Side-chain swaps in a minibinder against an EthD domain-containing protein

The starting design was a 66-residue helical minibinder, modelled with its first and third helices against a mostly helical patch of an EthD domain-containing protein from Fonsecaea. Every structure and outcome here was computed, and none was measured.

Target: MVYRVINLVYRSPNMTPEQFRHHYETVHAPLAVECTDPRNAPLSYTRRYVVDTGARPRGIAAPDFDCIAELTFRDEATWLRYLEGLTTGENGKRIAEDSLIFQRAAEAKLSAMELEETTVLSAETS

Starting binder: QSKEEIFEKAYANFRDIMEKFLTDEEFDAIREVLLENAKQQPPRSITPSVGVLGLQLVQEVLLARQ

Predicted structure:
């Protein structure tokens, strides 16, 4: 079992979705990696961006967030050390300042838990 | 190390990180919210919670100036 952290991220009102994605991918995520002590590094760090193709059926609500950021860690202790490293000192300063540029940090919804995961996908091979 | 000592160190760090964004009065108001939150946290969570909640509160203050 891995410790999973989900963060629902809301783009800054000063950015288009394309500017937000570009900034997150080329500035913020690389900065987070740079500021991370390798001993506390996540097993994975993925971003899933909301895309409006115009094809969303009527009756299906649009999400109010712009991105699902997911991180996984070997355990809660590693996640807490990771988070502490990104919220203290010069690294914390760099992360906080960049967060204020590209996202509505007040709206972000960070959820962290150890999850039991199941999958419905049945791969039938013969 | 007591929870009070952990909080004071975390708050000092937060204030230093965010120094250029807020006035002393705004920091004092935020400190009260952060302290009340920290009282309900286990010691290991205090420092990261000050950082996360602190950033959220800074942005709320900045938006309120608009």
């Amino acid at each position: 079992m891995v410790y999973r952290v989900i963060n629902l991220v809301y783009r800054s009102p000063n950015m288009t979705p394309e500017q937000f994605r570009h900034h997150y991918e080329t500035v913020h995520a690389p900065l987070a990696v740079e500021c991370t002590d390798p001993r506390n590094a996540p097993l994975s760090y993925t971003r899933r961006y909301v895309v409006d193709t115009g094809a969303r059926p009527r009756g299906i609500a649009a999400p109010d967030f712009d991105c699902i950021a997911e991180l996984t860690f070997r355990d809660e202790a590693t996640w807490l050390r990771y988070l502490e490293g990104l919220t203290t000192g010069e690294n914390g300063k760099r992360i906080a300042e960049d967060s204020l540029i590209f996202q509505r940090a007040a709206e972000a919804k960070l959820s962290a838990m150890e999850l039991e995961e199941t999958t419905v996908l049945s791969a039938e091979t013969s | 190390q007591s929870k009070e000592e952990i909080f004071e160190k975390a708050y000092a760090n937060f204030r230093d990180i965010m120094e250029k964004f807020l006035t002393d009065e705004e920091f004092d108001a935020i400190r009260e919210v952060l302290l009340e939150n920290a009282k309900q946290q286990p010691p290991r969570s205090i420092t990261p919670s000050v950082g996360v909640l602190g950033l959220q509160l800074v942005q709320e203050v900045l938006l309120a100036r608009q």

On the binder's first helix, N13, I17, K20 and F21 faced the target from T87 to L100. On its third, R44, T47, P48 and V52 covered target residues E76 to E84, while L55, Q56 and Q59 lay between the target's A96 and A106. Each step modified the incumbent, meaning the best design so far.

Step 1 swapped K to E at position 20 and T to V at position 47, and predicted binding was essentially unchanged. The binder's salt bridge to target E97 gave way to neighbouring negative charges, while V47 touched target E84 as threonine had. Either both swaps mattered little or they cancelled out. The starting design stayed.

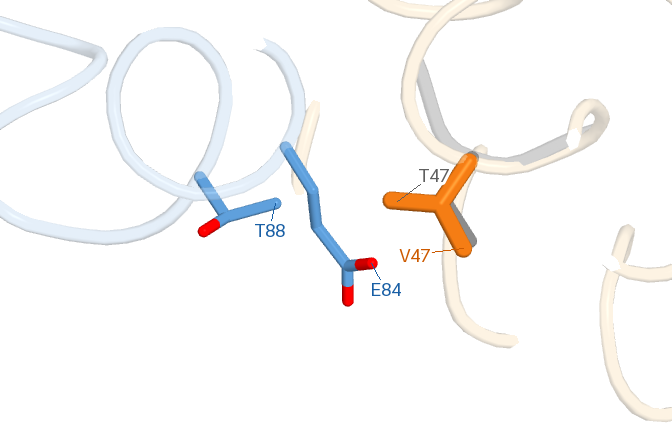
T to V at position 47 beside target E84 and T88, with the old side chain gray, the new one orange and target residues blue. Throughout, dashed lines are the polar contacts of just the one model drawn; some don't hold up in repeat predictions, and the text doesn't count them.

Step 2 swapped I to L at position 17, and predicted binding declined. Isoleucine had rested against the target's T88, G92 and K93, and leucine lost T88. Isoleucine branches closer to the backbone, which may fit this surface better. The swap was dropped.

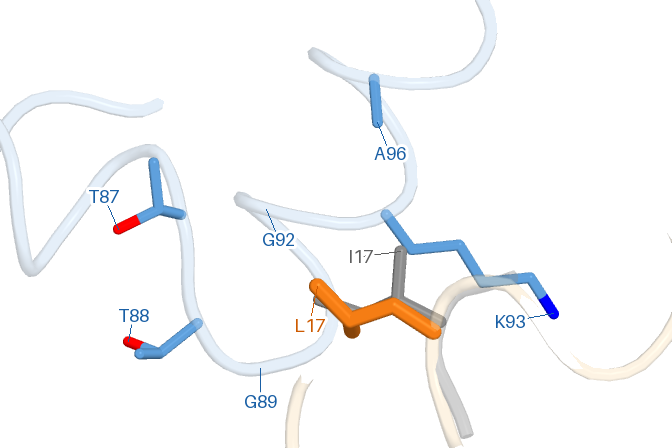
I to L at position 17, with target T88, G92 and K93.

Step 3 swapped P to E at position 48 and Q to M at position 59, and the prediction was far weaker binding. Proline had touched target L83, and glutamine had hydrogen-bonded to the target backbone at Q103, A105 and A106. A charge beside leucine could be costly, as could methionine's inability to replace those bonds, but the variant could not be placed reliably enough to tell. Neither swap was kept.

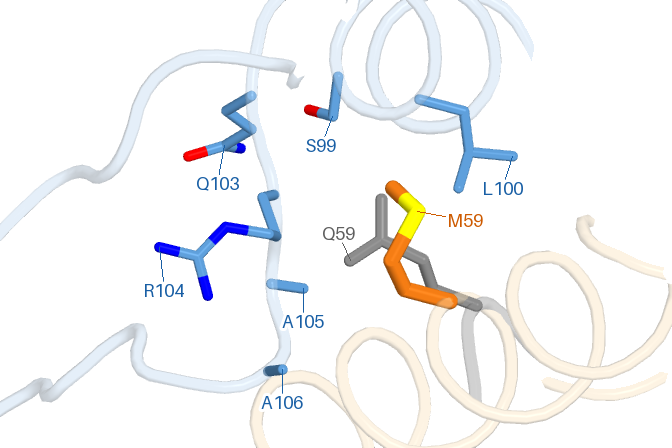
Q to M at position 59, with target L100 and Q103 through A106.

Step 4 swapped P to L at position 48 and V to I at position 52, giving weaker expected binding than the incumbent's. Both positions had touched target L83. Now both reached target L110, but only L48 kept L83. The binder's R44 and T47 also lost their hold on target L80 and E84, so the extra bulk may have displaced the helix. Both swaps were dropped.

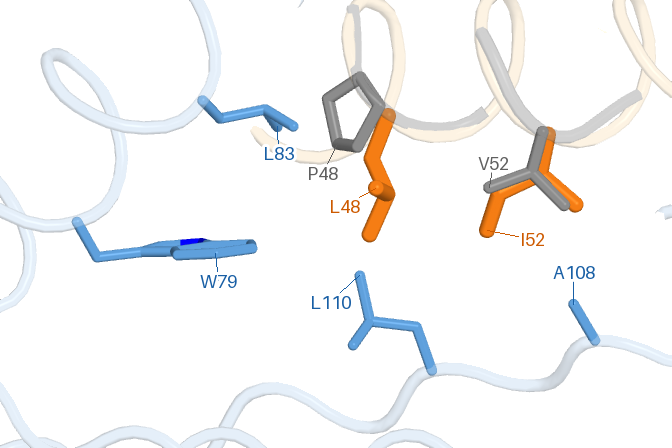
P to L at position 48 and V to I at position 52 near target L83 and L110, with the old binder overlaid on the new pose.

Step 5 swapped N to Q at position 13, which left modelled binding about the same. Asparagine had hydrogen-bonded to the target backbone at T87 and G89 and leaned on T88, whereas the longer glutamine only grazed T88. The contacts do not explain why this cost so little. The incumbent stayed.

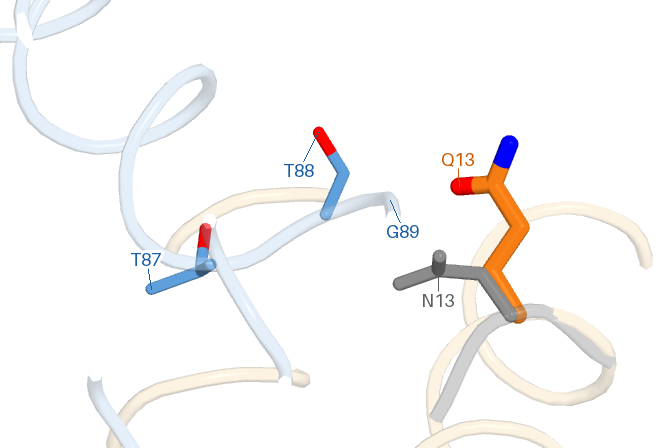
N to Q at position 13, with target T87, T88 and G89.

Step 6 swapped I to L at position 17 and K to D at position 20, and predicted binding fell. Leucine again missed target T88, aspartate made no lasting contact in place of the bridge to target E97, and the binder's N13 lost its backbone bonds. Since the leucine swap was unfavorable alone, aspartate need not have been responsible. Neither was kept.

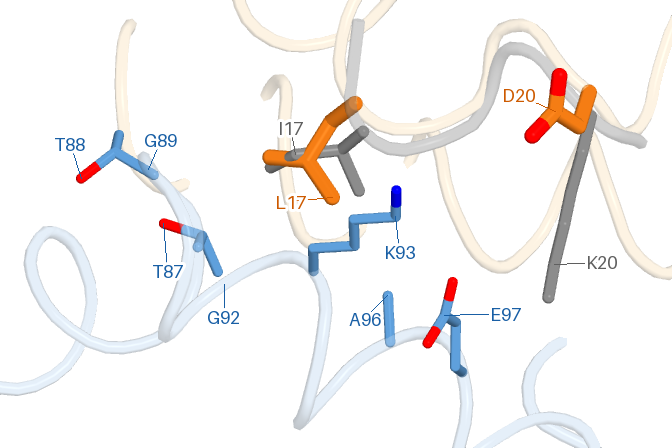
I to L at position 17 and K to D at position 20, with target T88, G92, K93 and E97.

Step 7 swapped T to I at position 47, and the prediction was stronger binding. Both side chains lay against target E84, so no new partner accounts for the gain. Isoleucine is larger and nonpolar and may cover the carbon stretch of that glutamate more fully. This variant became the incumbent.

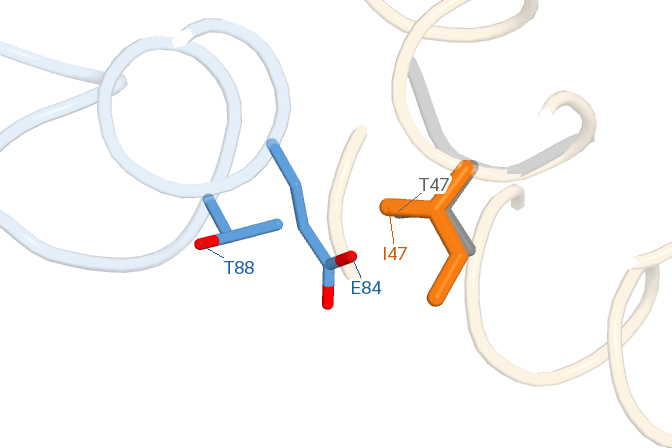
T to I at position 47, with target E84 and T88.

Step 8 swapped N to H at position 13, and binding was expected to be weaker than the new incumbent's. Histidine stayed against target T88 but lost the backbone bonds to T87 and G89. Its ring probably could not put polar atoms where the small amide had. Asparagine was retained.

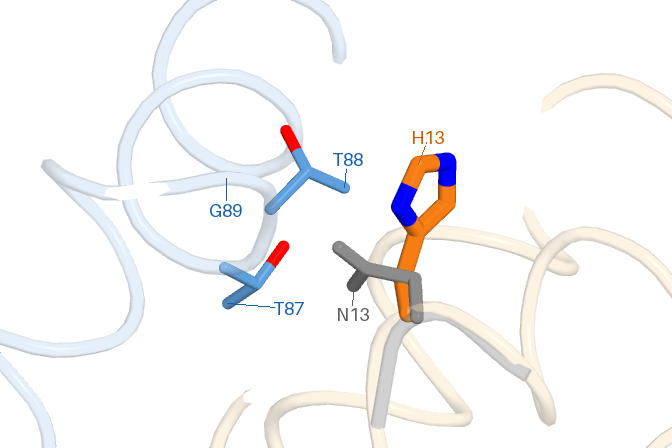
N to H at position 13, with target T87, T88 and G89.

Step 9 swapped N to Q at position 13, now alongside the binder's I47, and predicted binding was weakened. As in step 5, glutamine gave up the backbone bonds and only brushed target T88. The contacts do not show why the outcome differed, so the penalty for losing those bonds looks inconsistent. The swap was dropped.

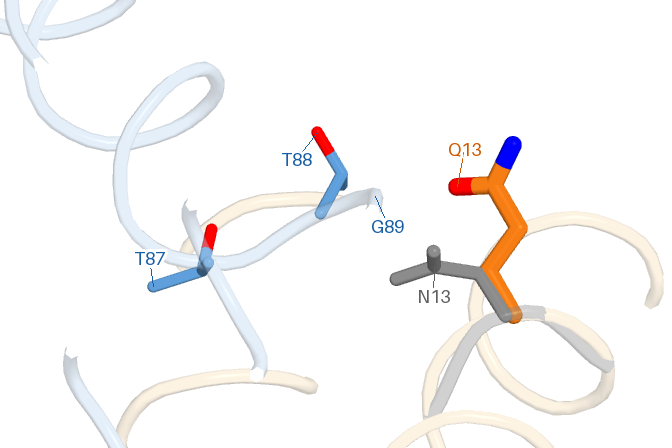
N to Q at position 13 in the I47 binder, with target T87, T88 and G89.

Step 10 swapped L to D at position 63, and modelled binding improved. Leucine had had no stable partner, while aspartate formed a salt bridge with target R104. The binder's Q59 settled against target A106 but lost its backbone bonds to Q103 and A106, a loss the new charge pair apparently outweighed. D63 was carried forward with I47.

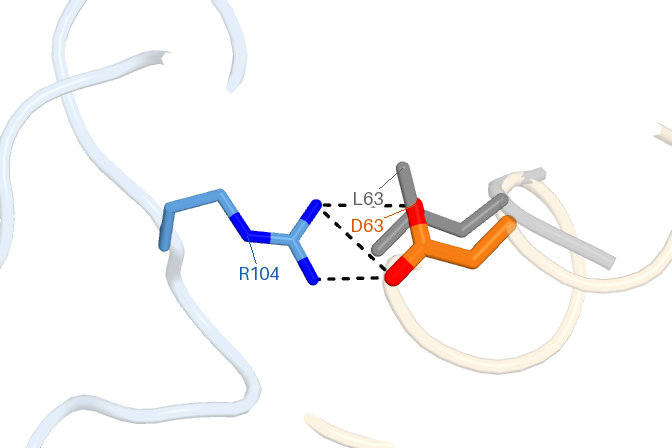
L to D at position 63, with target R104.

Step 11 swapped N to S at position 13 and S to I at position 49, and the prediction was little change. Serine only skimmed target T87, T88 and G89, without asparagine's hydrogen bonds, and binder position 49 had no lasting contact before or after. Those bonds again seemed dispensable, unless isoleucine compensated indirectly. The incumbent stayed.

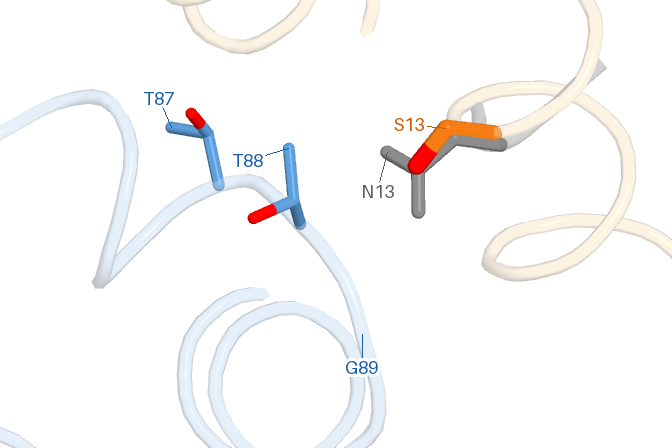
N to S at position 13, with target T87, T88 and G89.

Step 12 swapped L to G at position 55 and Q to N at position 56, giving far weaker expected binding. Leucine had nestled among the target's A96, L100 and A105, and glycine lost all of that. Binder position 56 shifted from target A106 to A105, and N13 lost its backbone bonds. An emptied hydrophobic patch is a likely cause, though the swaps were not separated. Both were dropped.

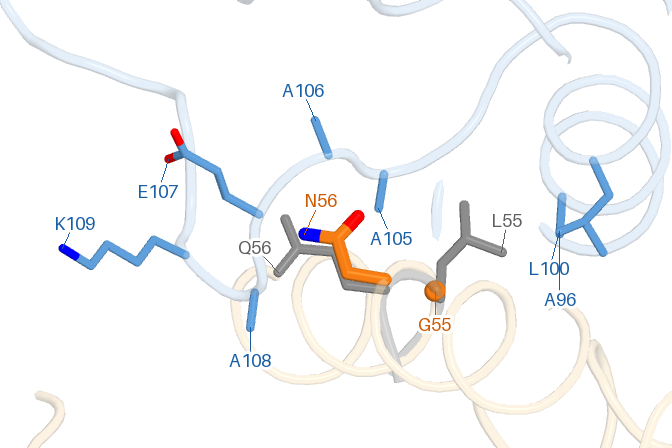
L to G at position 55 and Q to N at position 56, with target A96, L100, A105 and A106.

Step 13 swapped F to W at position 21 and L to P at position 55, and predicted binding was greatly weakened. Tryptophan kept phenylalanine's contacts with target E97 and L100, but proline left A96 and L100 and scarcely reached A105. Proline also tends to disrupt helices, making it the likelier cause, although tryptophan cannot be cleared. Neither was kept.

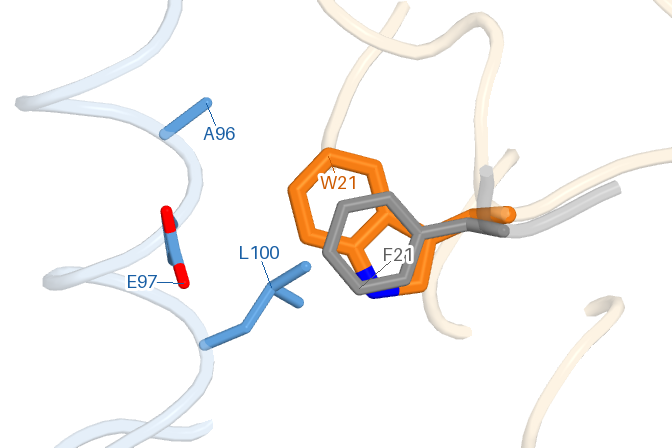
F to W at position 21, with target A96, E97 and L100.

Step 14 swapped A to G at position 10 and S to A at position 45, and modelled binding improved. Binder position 10 had no stable target contact either way. At position 45, serine had only brushed target L80, whereas alanine sat against it. A methyl group plausibly suits leucine better than a hydroxyl does, but the gain belongs to the pair. Both swaps joined the incumbent.

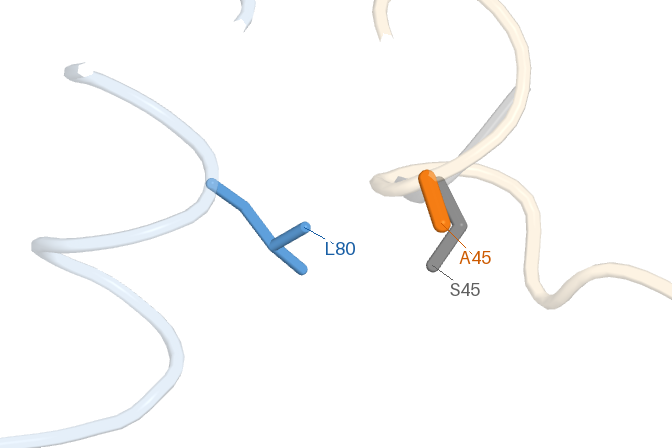
S to A at position 45, with target L80.

Step 15 swapped L to F at position 55, and the prediction was much weaker binding. The ring kept leucine's partners, target A96, L100 and A105, and added S99. However, the binder's N13 lost its backbone bonds and A45 came away from target L80, suggesting that an oversized side chain had shifted the whole binder. Leucine was retained.

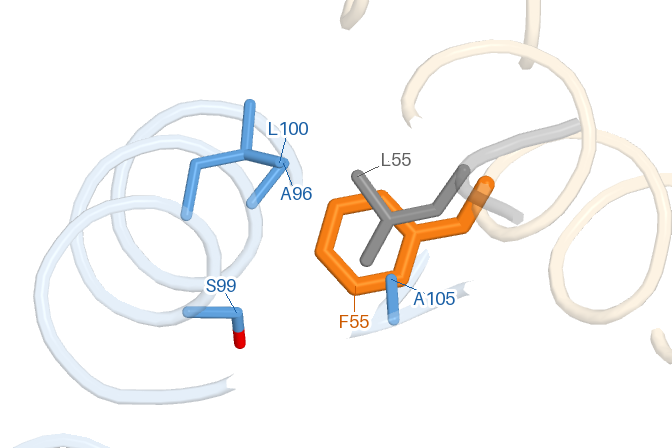
L to F at position 55, with target A96, S99, L100 and A105.

Step 16 swapped P to K at position 48, and expected binding was far below the incumbent's. Proline had by now been touching target L83 and E84. Lysine kept L83 but reached toward target W79 and A112, largely nonpolar surroundings for a charge. The binder's R44 left target L80 and N13 lost its backbone bonds, so the long side chain probably forced a poorer fit. The swap was dropped.

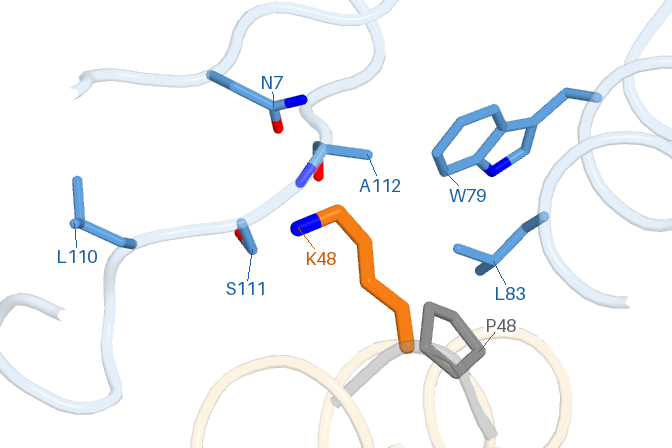
P to K at position 48 near target W79, L83 and A112, with the old binder overlaid on the new pose.

Step 17 swapped K to N at position 20, and predicted binding was essentially unchanged. Asparagine lost the salt bridge to target E97 and found no replacement. Together with step 1, this suggests the bridge contributed little, perhaps because water competes for both charges. The incumbent stayed.

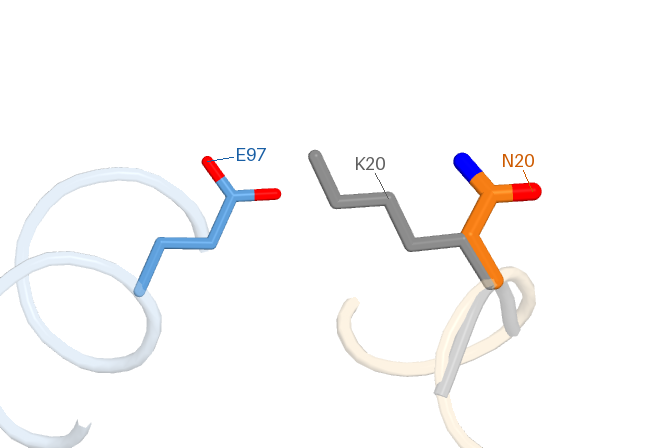
K to N at position 20, with target E97.

The best design came from step 14 and carried G10, A45, I47 and D63. It was predicted to bind far better than the start, with a confidently modelled interface.

Best binder: QSKEEIFEKGYANFRDIMEKFLTDEEFDAIREVLLENAKQQPPRAIIPSVGVLGLQLVQEVLDARQ

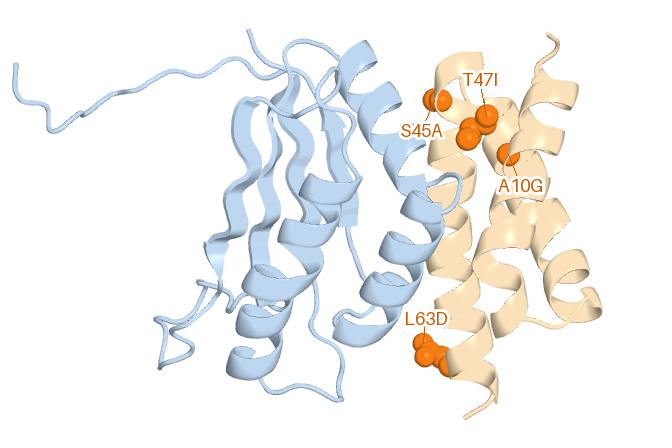
The final complex, with the target pale blue, the binder pale orange and side chains that differ from the start as orange spheres.

For this target, the predictions favor closely fitted nonpolar side chains. The clearest preferences were leucine at binder position 55 against target A96, L100 and A105, and proline at 48 against target L83. Every variant altering either fared worse, so avoid shrinking or enlarging 55 and putting long or charged residues at 48. Isoleucine was favored at binder position 17, against target T88, G92 and K93, and at 47, against target E84. Alanine at 45 suited target L80, though it was only tried together with G10. The binder's F21, V52, Q56 and Q59 also lined the interface but were never changed alone.

Among polar contacts, the predictions favor aspartate at binder position 63 opposite target R104, even with target E107 nearby. Asparagine was the safest choice at 13 for bonding to the target's T87 and G89 backbone, although replacing it was sometimes tolerated. The binder's K20 bridge to target E97 appeared optional, and the R44 bridge to target E76 went untested.